Student: The target is NirD, the small subunit of nitrite reductase from Sulfidibacter corallicola, and the binder is a nanobody, numbered sequentially.

Target: MSSAPRWQVVGHIDQIPLRGARVVQTPLGNIALFRAAVDRVYALEDRCPHRGGPLSEGLVHNGRVTCPLHQYVIELDTGEAVYPDEGCVTTYPVRLEEGRIEIDLTGSRQTEPSPSGCAV

Starting nanobody: QVQLVESGGGLVQAGDSLRVSCAGSGFDISYLTLGWFRQAPGKEREFVASISNDGSTYYADSVRGRFTISRDNAESMMYLQMNSLKPEDTAVYYCAAGYVLQGARFPASAANYWGQGTQVTVSS

Folding the sequences together gives this model.
């Protein structure tokens, strides 16, 4: 392995309340880790697409988060606003290894469209 | 190159105070959670204290009320003030840094960077 690892541990899933979120500050910005189910975590830019409010403070439900400022609903797996709202937030790769939450902080922002993700 | 270097360890008597320091170089520590861990001979490394980048602090129960963690991001320094030291505090003390969830204590598995350790010995 000649380069820095792509996956960095940021904590353990038990540190995130069920149907809640915790934030990690990085040089890429604040990243919200949402615990949507006992063993399901999503990593999104902690910024609501409408006015930039902290998405991490939103209500988590059914694989979605409702932004606290204007009730935009964002799909956690894609970062896209639920129709009829528009906009999206960057998602980051995340995985669980024996309860440890790992995210990929070494990837560049994607500039290409994604069928299920937010274009940047 | 990222480095963490501890200093300030030594031999003290029970009841004494000691301050250990951790100097960071090669990175901007303001994005990092910083922490102290310790390892006594024959034991696993254990959490002592951590301080997140928002200033929130966490302590192991065995040191609560006696130890105080602090950070100085401008000088790239972290400190552990250890008061009312006991022989049970004897260990190698390691500083650590990582990108850690805010609102949580620093798990050792999230430490991306470790210092080499400084010995603290507390005699009765």
């Amino acid at each position: 392995m000649s380069s820095a690892p792509r996956w960095q541990v940021v904590g353990h899933i038990d540190q995130i309340p069920l149907r809640g979120a915790r934030v990690v500050q990085t040089p890429l910005g604040n990243i919200a880790l949402f615990r949507a189910a006992v063993d399901r975590v999503y990593a999104l830019e902690d910024r609501c697409p409408h006015r930039g409010g902290p998405l991490s403070e939103g209500l988590v439900h059914n694989g979605r988060v409702t932004c606290p400022l204007h009730q935009y609903v964002i799909e956690l797996d894609t970062g896209e606003a639920v129709y009829p709202d528009e906009g999206c937030v960057t998602t980051y790769p995340v995985r669980l290894e024996e309860g440890r939450i790992e995210i990929d902080l070494t990837g560049s922002r994607q500039t290409e469209p994604s069928p299920s993700g937010c274009a940047v | 190159q990222v480095q963490l270097v501890e200093s300030g360890g030594g031999l003290v008597q029970a009841g004494d105070s000691l301050r250990v320091s951790c100097a960071g170089s090669g990175f901007d520590i303001s994005y990092l959670t910083l922490g102290w861990f310790r390892q006594a001979p024959g034991k696993e490394r254990e959490f002592v204290a951590s301080i997140s980048n928002d200033g929130s602090t966490y302590y192991a129960d065995s040191v609560r009320g006696r130890f105080t963690i602090s950070r100085d991001n401008a000088e790239s320094m972290m400190y552990l003030q250890m008061n009312s030291l006991k022989p049970e505090d004897t260990a190698v003390y390691y500083c650590a840094a990582g990108y850690v969830l805010q609102g949580a204590r620093f798990p050792a598995s999230a430490a991306n960077y470790w210092g080499q350790g400084t010995q603290v010995t507390v005699s009765s």

Where is the site?

Tutor: It lies on the target's strands and loops around Val9 to Ile16 and Arg22 to Pro27, met mainly by the nanobody's CDR3. Nothing here is measured: structures are computed, and each effect is judged from a model's assessment of the interface.

Student: Do Val100→Leu, Leu101→Tyr and Ser109→Met, all in CDR3, hurt binding?

Tutor: Yes, predicted binding falls sharply. In the parent, the best design so far, Leu101 nestles among target Val10, Gly11, Ile16, Arg22 and Leu33, with a backbone hydrogen bond to Val10. The other two only graze the target. Three larger side chains may crowd the site, but the variant has no reliable placement to inspect.

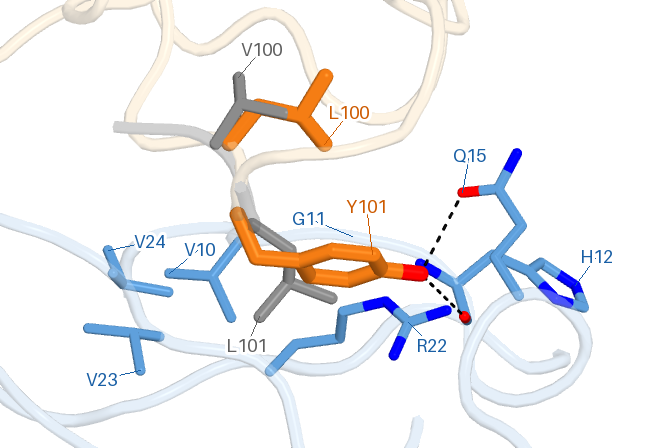
Leu101→Tyr and Val100→Leu near target Val10, Arg22 and Val24, with old side chains gray, new ones orange and target residues blue. The close-ups each come from a single predicted structure, whose polar contacts are dashed; the text follows the consensus of the predictions, so the two can differ.

Student: What is the effect of Leu101→Lys with Gly103→Asp?

Tutor: Strongly unfavourable in the prediction, with no dependable pose. Lysine brings charge to a largely greasy pocket beside target Arg22. Binder Gly103 has no lasting contact, but its flexibility may matter.

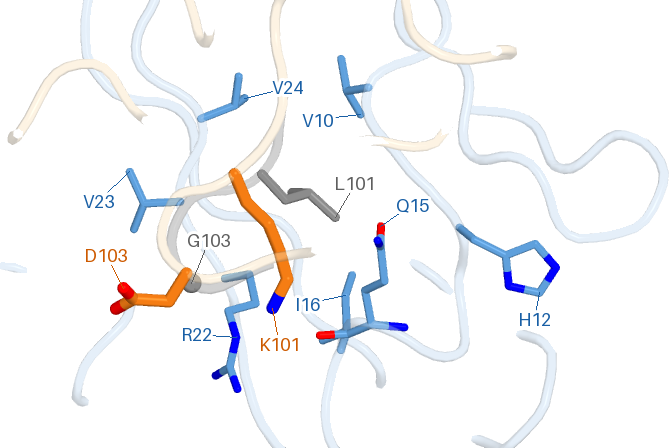
Leu101→Lys and Gly103→Asp, overlaid on the parent's pose, near target Val10, Ile16 and Arg22.

Student: Are Tyr31→Phe in CDR1, Asn53→His in CDR2 and Ala104→Gln in CDR3 harmful or helpful?

Tutor: Neither, the model suggests. Phenylalanine still rests against target Thr26 and Pro27, and histidine preserves the hydrogen bond to target Gln25. Glutamine loosens the contact with target Gln15, and binder Leu101 loses some grip, perhaps offset by new contacts elsewhere. The parent stays.

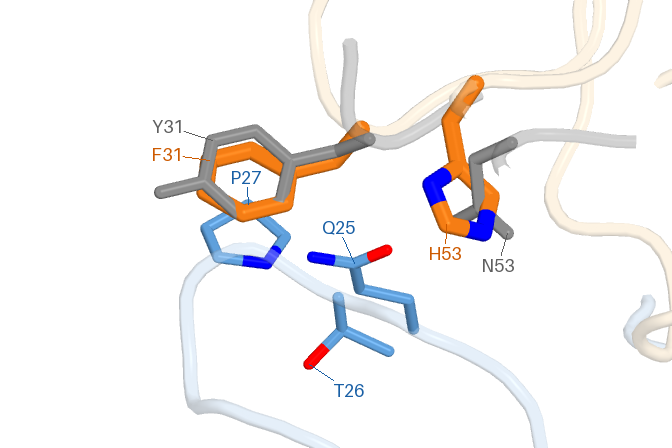
Tyr31→Phe and Asn53→His beside target Gln25, Thr26 and Pro27.

Student: Is the variant with Asn53→Arg, Val100→Ile and Ala110→Gly better, worse or tied?

Tutor: Much worse, as computed. Arginine keeps the bond to target Gln25 and isoleucine meets Val10, but glycine gives up alanine's packing against target Val9 and Val10. Binder Gln102 also loses packing against target Val23. Those losses may contribute, though no substitution is isolated.

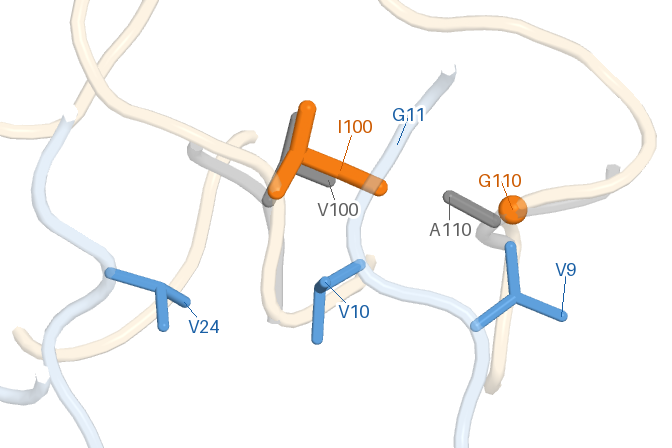
Val100→Ile and Ala110→Gly near target Val9, Val10 and Val24.

Student: How does affinity change with Tyr31→Phe and Tyr99→Gly?

Tutor: Predicted affinity plunges, and the pose becomes uncertain. Tyr99, in CDR3, lies against target Thr26, Pro27 and Leu105. Since Phe31 appears in the tied variant, losing the ring at 99 is the likelier cause.

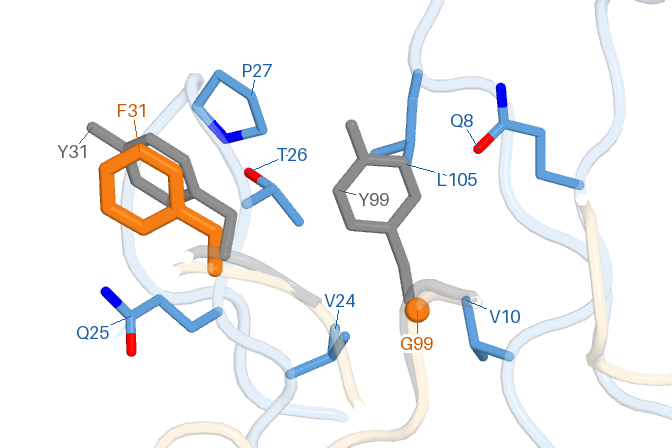
Tyr99→Gly and Tyr31→Phe, overlaid on the parent's pose, near target Thr26, Pro27 and Leu105.

Student: Tyr31→Arg, Tyr99→Phe and Leu101→Arg: good idea or bad?

Tutor: Bad; expected binding drops steeply, without a trustworthy pose. Phenylalanine keeps the ring, but the arginines put charge where the parent uses nonpolar packing, one near target Arg22.

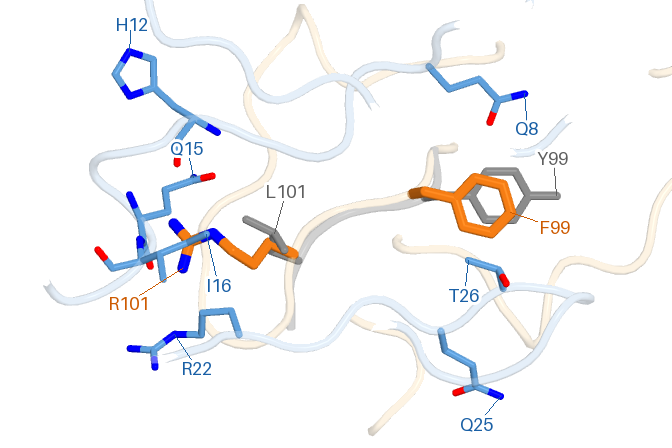
Leu101→Arg and Tyr99→Phe, overlaid on the parent's pose, near target Ile16, Arg22 and Thr26.

Student: Do Tyr31→Met, Tyr99→Ile and Ser109→Trp hurt?

Tutor: Yes, severely in the model, which cannot settle on a placement. Both rings over target Thr26 and Pro27 disappear, and tryptophan adds bulk where serine merely brushes target Val9 and Arg100. Either change could matter.

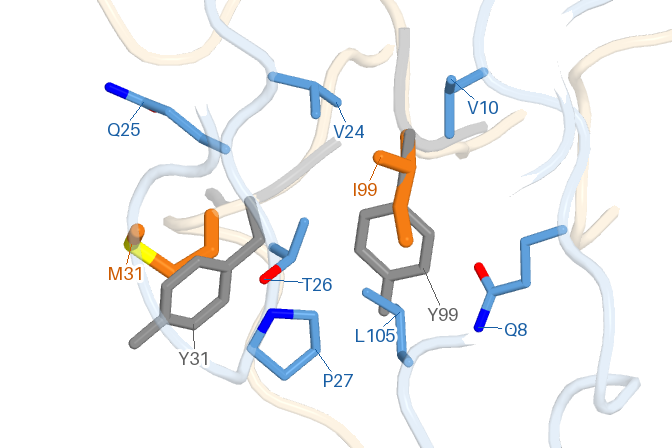
Tyr99→Ile and Tyr31→Met near target Thr26, Pro27 and Leu105.

Student: How would you characterise Tyr31→Phe with Leu101→Val?

Tutor: Unfavourable: predicted binding suffers. Phenylalanine retains tyrosine's contacts. Valine keeps the backbone bond and touches target Gln15 and Arg22, but no longer reaches Ile16 or Leu33, so it is probably too short.

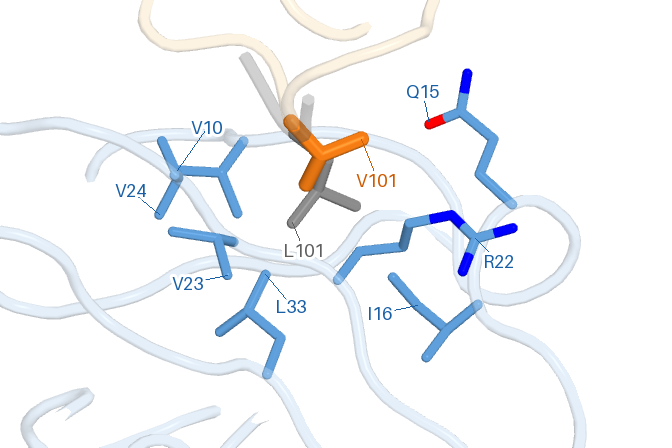
Leu101→Val among target Val10, Ile16, Arg22 and Leu33.

Student: Are Leu101→Phe and Ala104→Met harmful or helpful?

Tutor: Helpful, by prediction, and this becomes the parent. Phenylalanine loses the backbone bond but covers leucine's pocket plus target Gln15, which methionine also touches. Binder Tyr99 gains target Val24, and binder Asn112 bonds to target Val9's backbone. Fuller packing may explain the gain, but the credit cannot be divided.

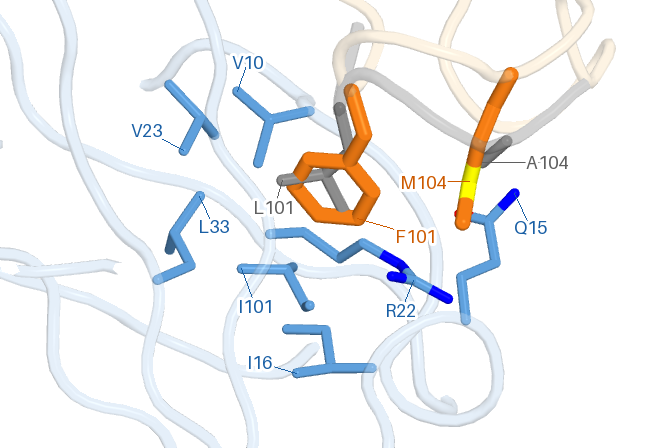
Leu101→Phe and Ala104→Met near target Val10, Gln15, Ile16 and Leu33.

Student: Better, worse or tied for Asp54→Ser, Ser109→Lys and Ala110→Thr?

Tutor: Better, as modelled, and all three carry forward. Lysine reaches target His12, while threonine turns alanine's now glancing contact into packing against target Val9, Gly11 and His12, plausibly widening the interface. Position 54, in CDR2, makes no lasting contact either way.

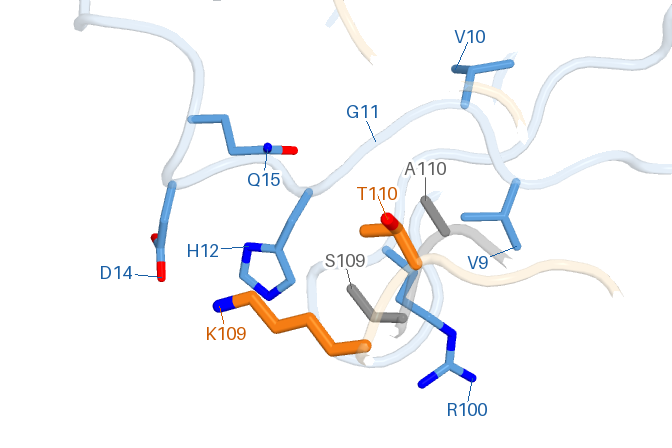
Ala110→Thr and Ser109→Lys beside target Val9, Gly11 and His12.

Student: What happens to affinity with Phe101→Ala, Lys109→Ser and Tyr113→Phe?

Tutor: Predicted affinity falls a long way. Alanine keeps only target Arg22, vacating the pocket, and serine loses target His12. At CDR3 position 113, removing the hydroxyl removes a hydrogen bond to target Gln8.

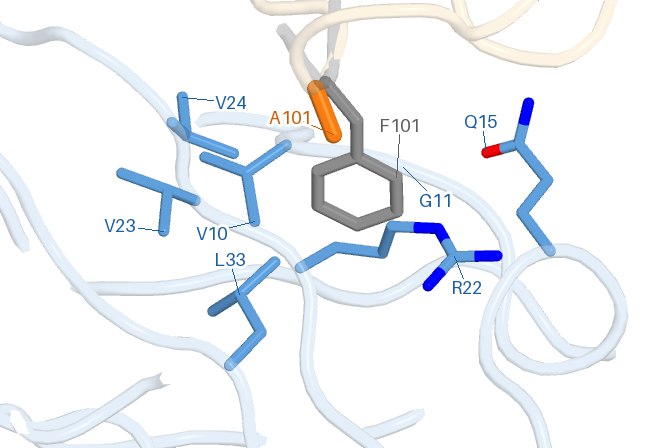
Phe101→Ala among target Val10, Arg22, Val24 and Leu33.

Student: Val100→Asn with Phe101→Ile: good idea or bad?

Tutor: Bad; computed binding drops. Asparagine only skims the surface, and isoleucine loses target Val10, Gly11, Ile16 and Val24. Like valine, it branches near the backbone and may fit poorly. A new salt bridge from binder Lys109 to target Asp14 does not make up the difference.

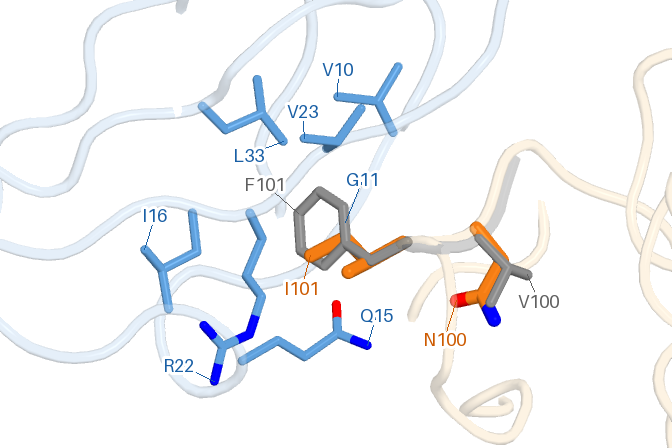
Phe101→Ile and Val100→Asn near target Val10, Ile16 and Leu33.

Student: Do Tyr99→Lys and Lys109→His hurt?

Tutor: Yes, predicted binding falls drastically, leaving no credible pose. The parent's Tyr99 spans target Gln8, Val10, Val24, Thr26, Pro27 and Leu105, a mostly nonpolar patch that probably suits lysine badly. Histidine's effect on the contact with target His12 is unknown.

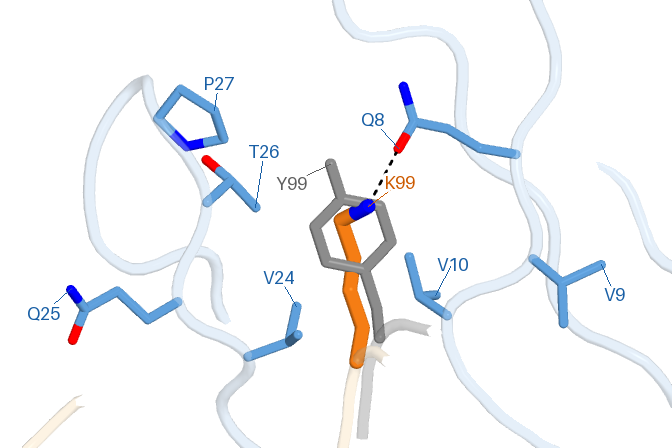
Tyr99→Lys near target Val10, Val24 and Pro27.

Student: What is the effect of Asp28→Pro, Gln102→Thr and Pro107→Leu?

Tutor: Favourable: predicted binding improves, making this the parent. In CDR3, threonine keeps the backbone pairing with target Val23 and trades packing for another hydrogen bond to that backbone, while leucine firms up contact with target Gln15. Pro28, like aspartate, has no lasting contact but might shape CDR1, since binder Phe27 now meets target Pro27.

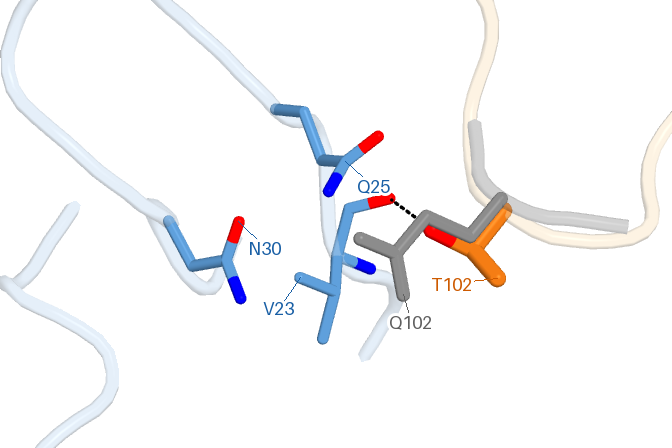
Gln102→Thr beside target Val23, Gln25 and Asn30.

Student: Are Pro28→Thr and Phe101→Leu harmful or helpful?

Tutor: Neither, according to the model, so the parent stays. Leucine covers most of the pocket, missing target Val24 and Ile101. Threonine makes no lasting contact, and binder Phe27 leaves target Pro27. Neither that contact nor a ring at binder 101 seems essential.

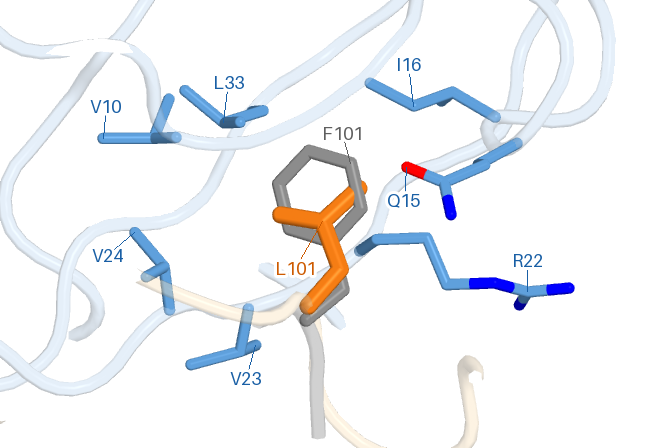
Phe101→Leu among target Val10, Ile16, Val24 and Leu33.

Student: Better, worse or tied for Tyr31→Gly, Thr102→Arg and Leu107→Asn?

Tutor: Worse, in the prediction. Glycine abandons target Thr26 and Pro27, and asparagine hardly reaches Gln15. Arginine keeps the backbone pairing with target Val23 but lacks threonine's extra bond. Binder Phe27, Met104 and Lys109 also lose contacts, so the cost may be spread out.

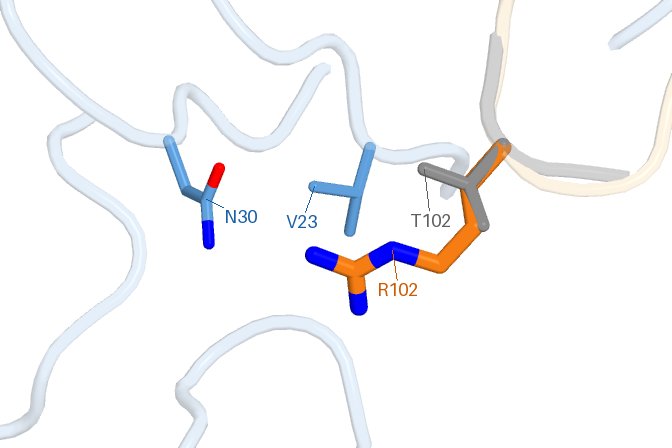
Thr102→Arg beside target Val23 and Asn30.

Student: How does affinity change with Phe27→Gln, Tyr99→Leu and Asn112→Leu?

Tutor: Predicted affinity falls. Glutamine leaves target Pro27, and Leu99 retains only target Val10 from tyrosine's broad patch. Leu112 still touches target Val9, but its side chain cannot hydrogen-bond. Binder Tyr113 also loses its bond to target Gln8.

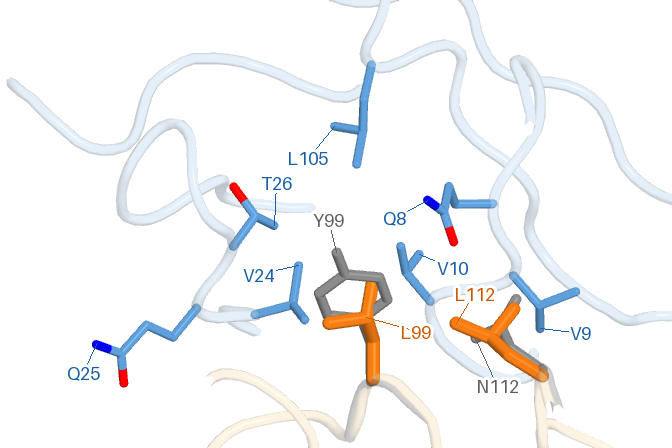
Tyr99→Leu and Asn112→Leu near target Val9, Val10 and Leu105.

Student: Which design is best overall?

Tutor: The one combining Asp28→Pro, Asp54→Ser, Leu101→Phe, Gln102→Thr, Ala104→Met, Pro107→Leu, Ser109→Lys and Ala110→Thr. It is predicted to bind far better than the start, with a confidently modelled interface.

Final nanobody: QVQLVESGGGLVQAGDSLRVSCAGSGFPISYLTLGWFRQAPGKEREFVASISNSGSTYYADSVRGRFTISRDNAESMMYLQMNSLKPEDTAVYYCAAGYVFTGMRFLAKTANYWGQGTQVTVSS

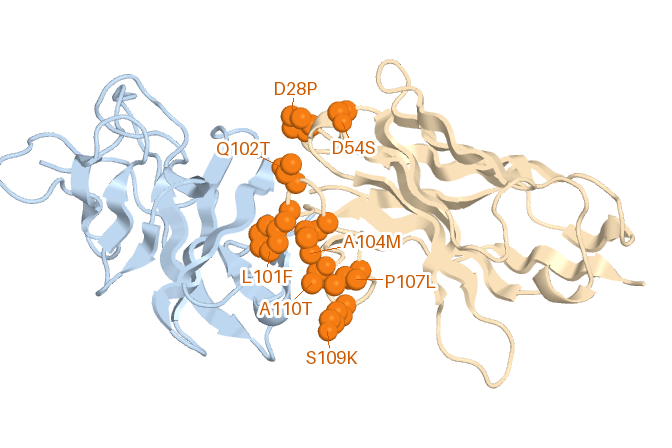
The final complex, with the target pale blue, the binder pale orange and side chains that differ from the start as orange spheres.

Student: What does this target want from a binder?

Tutor: The predictions favor two CDR3 anchors: tyrosine at 99, across target Val10, Val24, Pro27 and Leu105, and phenylalanine or leucine at 101, in the pocket by target Ile16 and Leu33.

Around them, they favor an aromatic at binder 31 against target Pro27, hydrogen bonding from binder 53 to target Gln25, and nonpolar side chains at binder 104 and 107 against target Gln15. Binder Lys109 and Thr110 cover target His12, while binder Thr102, Asn112 and Tyr113 bond to target Val23, Val9 and Gln8, respectively.

They disfavor positive charge or small side chains at either anchor, aliphatic replacements at 99, valine or isoleucine at 101, and glycine at 31 or 110. Tyrosine at 101 is also suspect. Because substitutions always come in groups, each single-position preference remains an inference.